Target: UPF0102 protein CHAB381_0216 from Campylobacter hominis

Target sequence: MGLKEYKFGFESENIAVKFLKSHGYEILERNFHSRFGEIDIIAKKDEILHFIEVKATSKNYETAYRITSYKFSKILKTIKFYITKKQNETDFQVDFIGINKEKISFIENISL

Starting minibinder: NLEKRLGKLRRELLKAMIKVDDEEMLAQLMELYKIAGELAEKVKKGEKGLEKKVEKLEKEVSKMLERVAEEMKRQ

The two are predicted to dock like this:
Amino acid sequence: MGLKEYKFGFESENIAVKFLKSHGYEILERNFHSRFGEIDIIAKKDEILHFIEVKATSKNYETAYRITSYKFSKILKTIKFYITKKQNETDFQVDFIGINKEKISFIENISL
Amino acid sequence: NLEKRLGKLRRELLKAMIKVDDEEMLAQLMELYKIAGELAEKVKKGEKGLEKKVEKLEKEVSKMLERVAEEMKRQ
Repeated sequence: MGLKEYKFGFESENIAVKFLKSHGYEILERNFHSRFGEIDIIAKKDEILHFIEVKATSKNYETAYRITSYKFSKILKTIKFYITKKQNETDFQVDFIGINKEKISFIENISL
Repeated sequence: NLEKRLGKLRRELLKAMIKVDDEEMLAQLMELYKIAGELAEKVKKGEKGLEKKVEKLEKEVSKMLERVAEEMKRQ
């Protein structure tokens, strides 16, 4: 990963964190790793855990973001690892934030 | 509100999906999750007449969650 891509990805994640905080989310983790995969942001709002994928993109995601069954399975394994490790929160969902420069697309409860 | 019901249903399915080891049960849960997402999109776009489809899906999910609970007791 070049310096430009690293800086762009880091800036996108920071933008997503600011957006989430301004909308009442508590940020619990960033870049959570397991042997199965990684989750970019783990946040909480209204007693629901949000496992959030962040992508810097030129696309506009208006109403939906679709994820492959393969990638979804890896995310689920990483979620299981997190929840087992923390032993406290079980109601959760998987969300997506697309960052197109300064435009933010927040898609809750992403689908297959 | 149908969006809220479908959102809760999808979260219940997610909780079941992280519990099961059986690939056939996981595939069945993922299919229900996909259907719930498709209905949620239709509701969001203003499609009418979906109440009975959501009710049917809720019943199917309830039955599947009972099967998951029974499987967990055997492990």

All structures and binding outcomes here were computed, not measured.

## Variant 1: I18V

I18, on the binder's first helix, lay against target L76, K80 and F92, and its backbone hydrogen-bonded to K80. Shortening it to valine left predicted binding about the same. V18 lost the hydrogen bond but reached the same side chains, so a smaller branched hydrophobe apparently sufficed. The starting design remained the baseline.

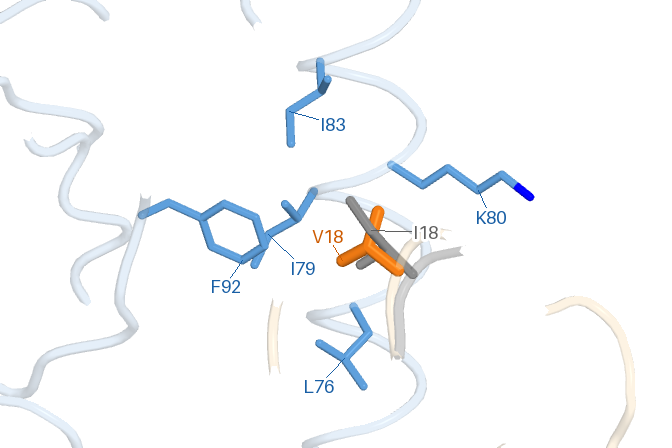
I18V near target L76, K80 and F92, with the old side chain gray, the new one orange and target residues blue. Dashes in these pictures mark polar contacts in a single prediction; the text counts only contacts that most of the models share.

## Variant 2: L14Y, D21N, Y33R

L14, on helix 1, contacted target F72, F92 and Q93, while the binder's loop residue D21 grazed K80. Y33, on helix 2, rested on target F72 and L112 and hydrogen-bonded to the I110 backbone. The calculation strongly disfavored this combination and found no reliable binding mode. Crowding at 14 or a charge among hydrophobic groups at 33 could have been responsible.

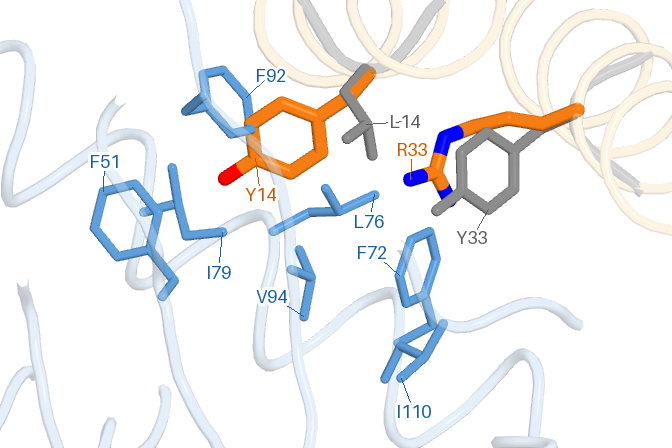
L14Y and Y33R, superimposed on the baseline pose, near target F72, F92 and I110.

## Variant 3: M17F, Y33D

M17, on helix 1, touched target F72 and L76, with F72 also supporting the ring of binder Y33. The double mutant was a much poorer predicted binder. F17 retained only L76, and D33 scarcely reached S111 and L112. Both positions had let go of F72, a plausible cause, though their shares could not be separated.

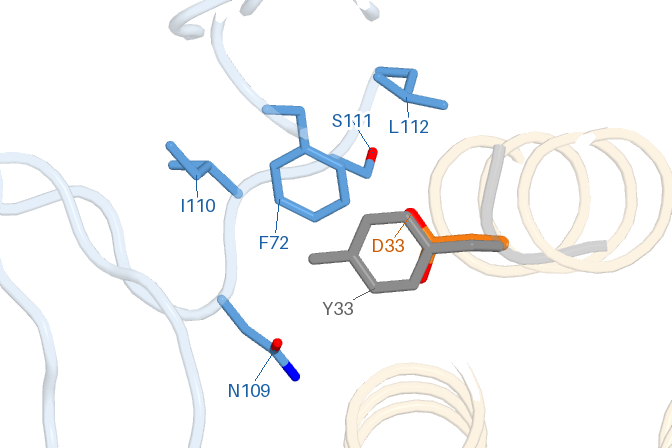
Y33D near target F72, I110, S111 and L112.

## Variant 4: Y33V

This mutation alone replaced the tyrosine that met target F72, L112 and the I110 backbone. It was expected to reduce affinity. V33 only brushed S111. Valine is hydrophobic, but was probably too short to span the gap, and it has no hydroxyl for hydrogen bonding.

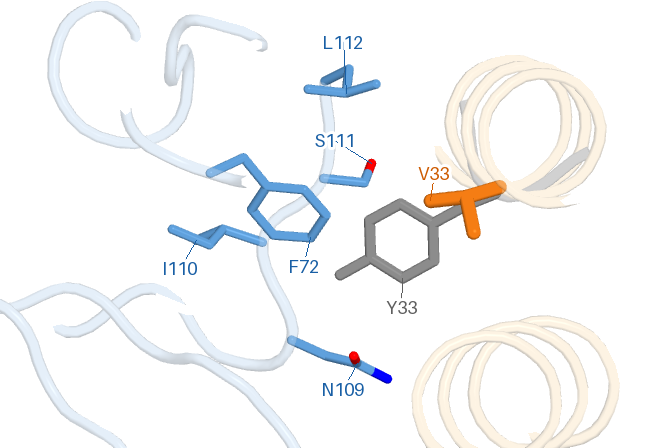
Y33V near target F72, I110 and L112.

## Variant 5: R11H

R11, on helix 1, lay along target I48, F92 and Q93, with a salt bridge to D91 and a hydrogen bond to Q93. With histidine there, the design was about as likely to bind, by the model. H11 made only glancing contact with F92, while binder D21 gained a salt bridge to K80 and binder M30 reached F72. Either these compensated or the arginine mattered less than its contacts suggested. The baseline kept R11.

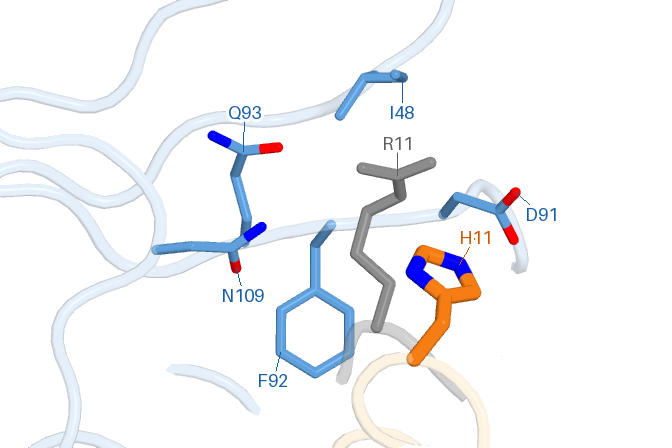
R11H near target I48, D91, F92 and Q93.

## Variant 6: R11F, I18W

Aromatic rings replaced R11, beside target D91, F92 and Q93, and I18, against L76, K80 and F92. The model rated binding far less likely and could not place the binder with confidence. Both positions had tolerated smaller residues, so bulk around F92 was a reasonable suspect, but neither mutation was tested alone.

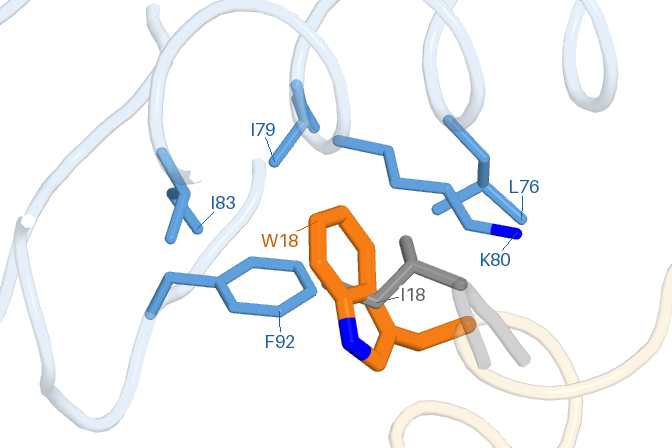
I18W near target L76, K80 and F92.

## Variant 7: R10S, Y33V

R10, on helix 1, leaned on target N109 and hydrogen-bonded to its backbone. Its mutation was paired with valine in place of Y33, the partner of F72, I110 and L112. The result was a poorer predicted binder. S10 and V33 barely reached N109 and S111, respectively. Y33V alone had fared similarly, so R10S showed no clear additional cost.

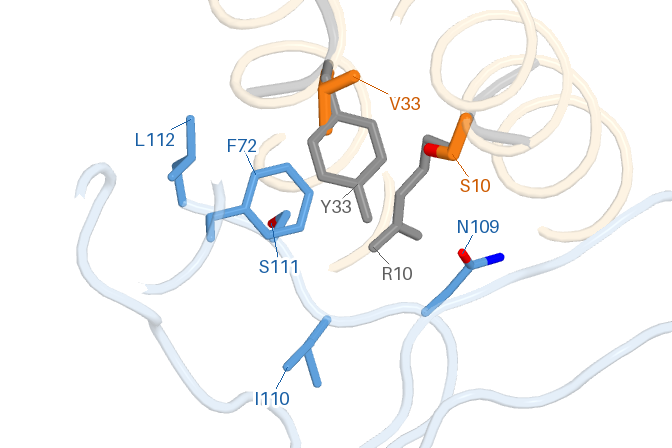
Y33V and R10S near target F72, N109, I110 and L112.

## Variant 8: R11K, L14Y, Y33H

R11 and L14 shared target F92 and Q93, while L14 and Y33 shared F72. Changing them together was expected to reduce affinity sharply. K11 made little contact, but Y14 kept the leucine's partners and added V94 and a hydrogen bond to the I110 backbone. H33 hydrogen-bonded to S111 and left F72 and L112. Binder I18 also lost L76, so the larger residue at 14 may have displaced helix 1. The new hydrogen bonds evidently did not offset the losses.

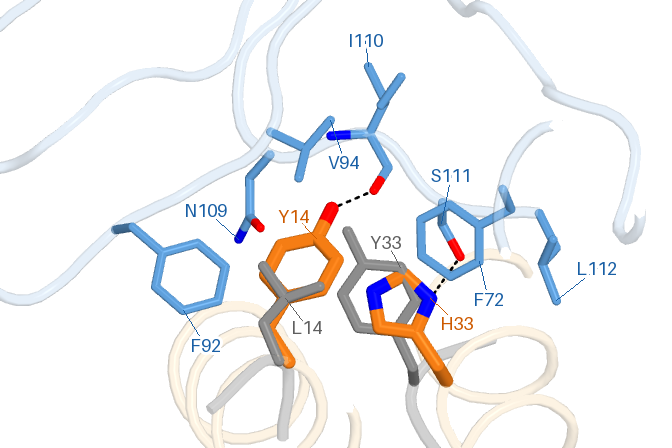
L14Y and Y33H near target F72, F92, I110 and S111.

## Variant 9: K15R, Y33M

K15, on helix 1, rested on target F92, and Y33 bridged F72 and L112. The calculation neither favored nor disfavored this pair, and it was not carried forward. R15 stayed on F92, while M33 lightly touched F72, I110, S111 and L112. A long nonpolar chain may have partly substituted for the ring, although K15R could have masked a loss.

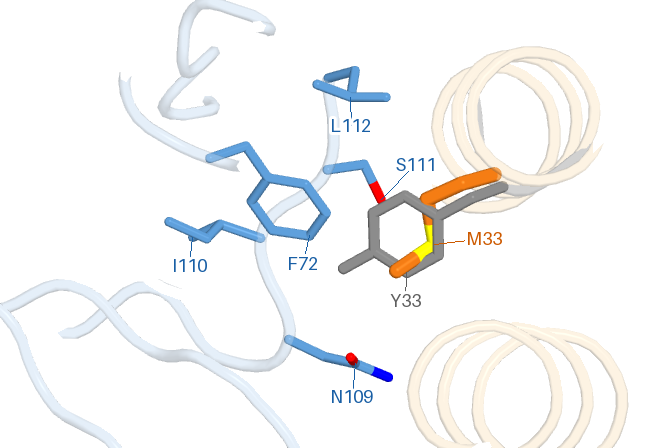
Y33M near target F72, I110, S111 and L112.

## Variant 10: E38R, K73R

Neither E38 on binder helix 2 nor K73 on binder helix 3 had a persistent target contact. The double mutant was a better predicted binder and became the baseline. R38 lay against target R66, despite their like charges, and hydrogen-bonded to the L112 backbone. Binder R73 stayed clear of the target. Arginine's reach at 38 seemed the likelier explanation, but it was not isolated.

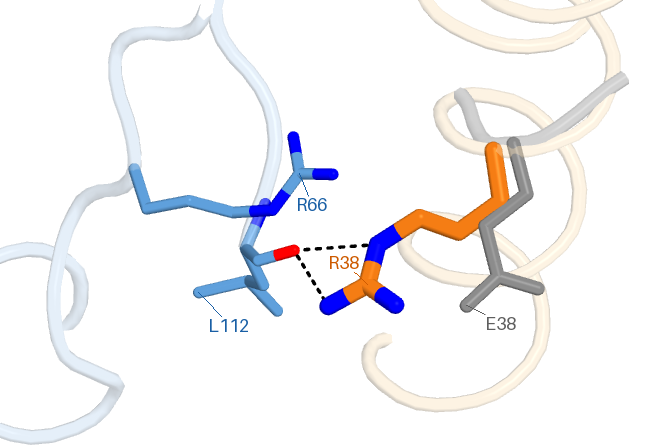
E38R near target R66 and L112.

## Variant 11: L14A

L14 had contacted target F72, F92 and Q93. Trimming it to alanine was favored by the calculation, and this variant became the baseline. A14 touched only F92, while binder K44 and K45 now reached target T63 and binder R11 traded its D91 salt bridge for a hydrogen bond to Q93. A small, helix-friendly residue may have let the binder settle better, consistent with the poor showing of both L14Y variants.

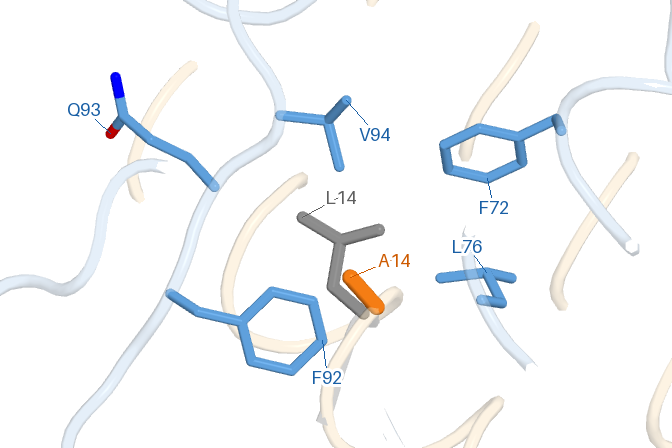
L14A near target F72, F92 and Q93.

## Variant 12: M17I

M17 spanned the helical target residues F72 and L76. Isoleucine made the design far less likely to bind, by the model. I17 held L76 but lost F72, as phenylalanine had. Methionine's flexible, unbranched chain probably reached both in a way those stiffer shapes could not.

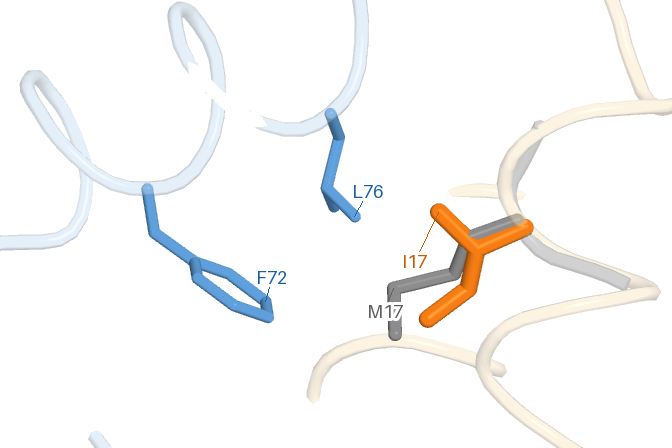
M17I near target F72 and L76.

## Variant 13: D21W

D21 sat in a binder loop, just within reach of target K80. The tryptophan variant was a much poorer predicted binder. W21 also only skimmed K80, and binder K44 lost T63. These changes hardly explained so large a drop. Aspartate may have helped through charge attraction or by stabilizing the loop.

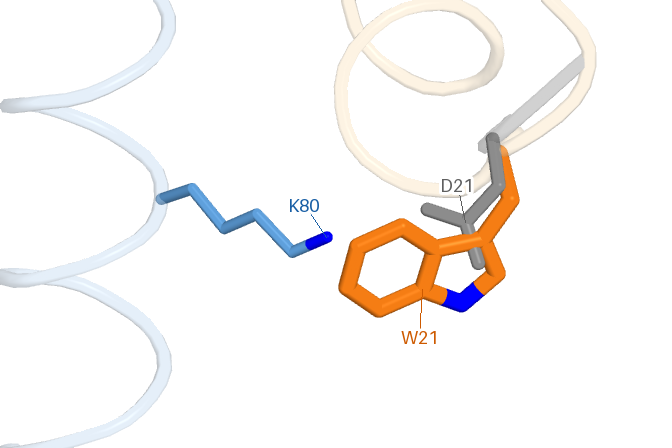
D21W near target K80.

## Variant 14: K15Q, E41F

In this baseline, K15 touched target F92 and formed a salt bridge with D91. E41, on helix 2, touched A64 and paired with R66. Neutralizing both was strongly disfavored by the calculation. Q15 kept F92 and hydrogen-bonded to the T90 backbone, and F41 lay on T63 and A64. Both salt bridges were gone, although binder R11 picked up D91. Binder R38 also left R66, suggesting that E41 had helped the arginines tolerate each other.

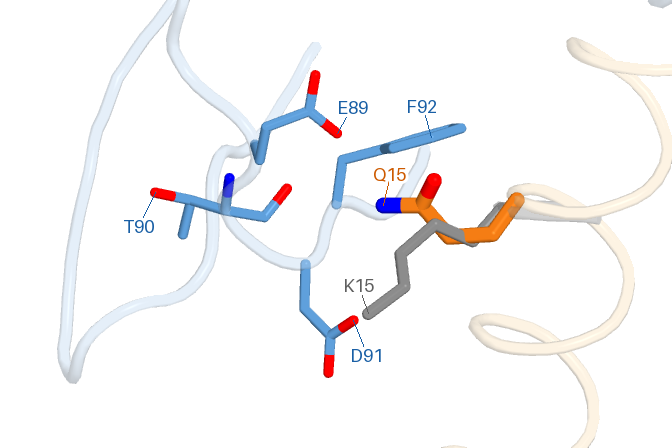
K15Q near target T90, D91 and F92.

## Variant 15: R10Q, L26Y, K45R

R10 contacted target N109 and its backbone. On helix 2, L26 had no lasting target contact and K45 touched T63. Together the mutations were expected to enhance affinity, and they entered the baseline. Q10 stayed on N109 and hydrogen-bonded to the I110 backbone, Y26 hydrogen-bonded to target S73, and R45 kept T63. Binder M30 also gained S69. The new polar contacts may have helped, but no single mutation could be credited.

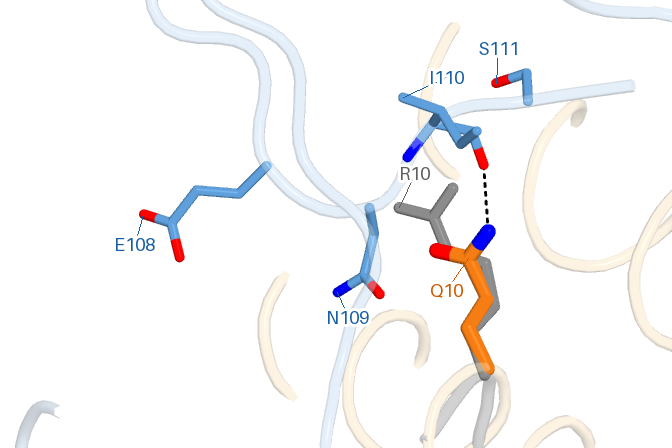
R10Q near target N109, I110 and S111.

## Variant 16: G37Q

G37, on helix 2, lay just within reach of target S111. With glutamine there, the design was less likely to bind, by the model. Q37 hydrogen-bonded to S111, but binder Q10 and Y33 lost their bonds to the I110 backbone and binder R38 left R66. The added side chain probably held the target's terminal loop away.

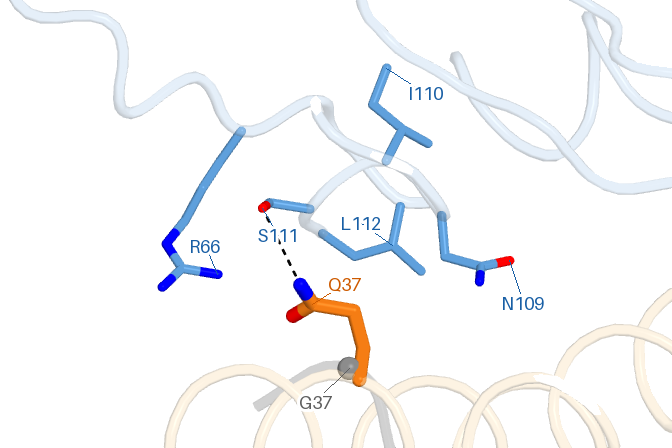
G37Q near target R66, I110 and S111.

## Variant 17: M17L, Y26D, R38E

M17 contacted target F72 and L76, Y26 bonded to S73, and R38 met R66 and the L112 backbone. This triple mutant was a far poorer predicted binder, with no dependable placement on the target. The starting design had docked with E38, so that reversal alone seemed insufficient. Branching at 17 or the new charge at 26 may have contributed.

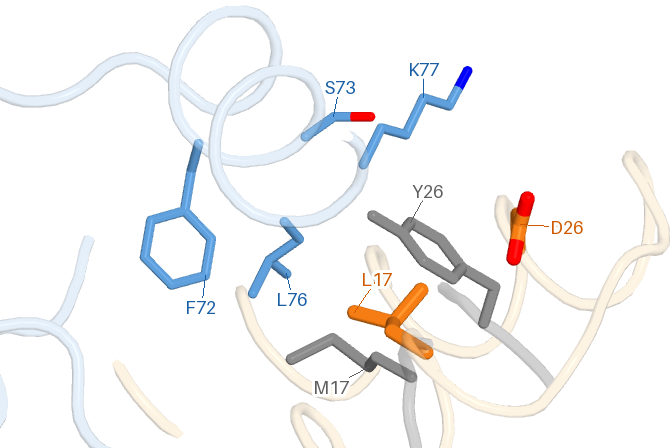
M17L and Y26D near target F72, S73 and L76.

## Variant 18: G37H

Histidine replaced the glycine next to target S111. It was expected to reduce affinity greatly. H37 contacted I110 and hydrogen-bonded to the N109 backbone, but binder Q10 lost its I110 bond, M30 lost S69 and R38 lost R66. As with glutamine, there seemed to be too little room for the side chain.

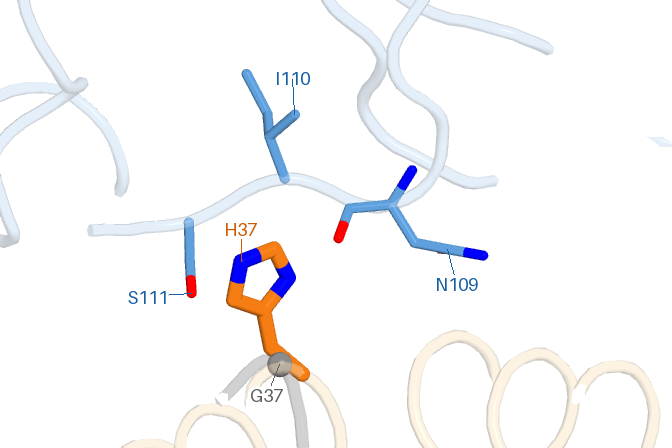
G37H near target N109, I110 and S111.

## The resulting design

Variant 15 was the best overall, carrying R10Q, L14A, L26Y, E38R, K45R and K73R. It was a much better predicted binder than the starting design, with a confidently modelled interface.

Final sequence: NLEKRLGKLQRELAKAMIKVDDEEMYAQLMELYKIAGRLAEKVKRGEKGLEKKVEKLEKEVSKMLERVAEEMRRQ

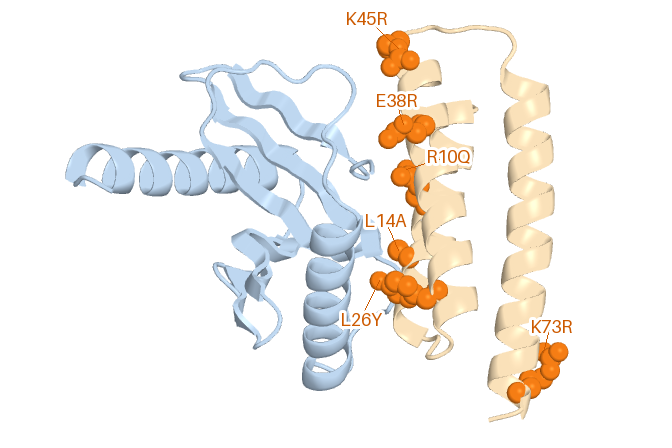
The final complex, with the target pale blue, the binder pale orange and side chains that differ from the start as orange spheres.

## What this target wants

The predictions favored hydrophobic cover for target F72, L76, F92 and L112, with shape mattering as much as hydrophobicity. That meant methionine at binder position 17, isoleucine or valine at 18, alanine at 14 and tyrosine at 33, with methionine a possible substitute there. Binder M30 and K34 completed the packing on L112. Glycine was preferred at 37, beside the target's terminal loop.

Around this core, the favored designs had polar side chains: Q10 for the target I110 backbone, Y26 for S73, R38 for the L112 backbone, E41 for R66, and K44 and R45 against T63. Apart from K44, which was never mutated, these were tested only in combinations. Position 11 accepted arginine or histidine.

The calculations disfavored isoleucine at 17, valine at 33, tryptophan at 21, and glutamine or histidine at 37. Combinations with bulky rings at 11, 14 or 18, a charge at 33, or neutral residues at both 15 and 41 also fared badly. An extra hydrogen bond was no guarantee of better predicted binding when existing contacts were displaced.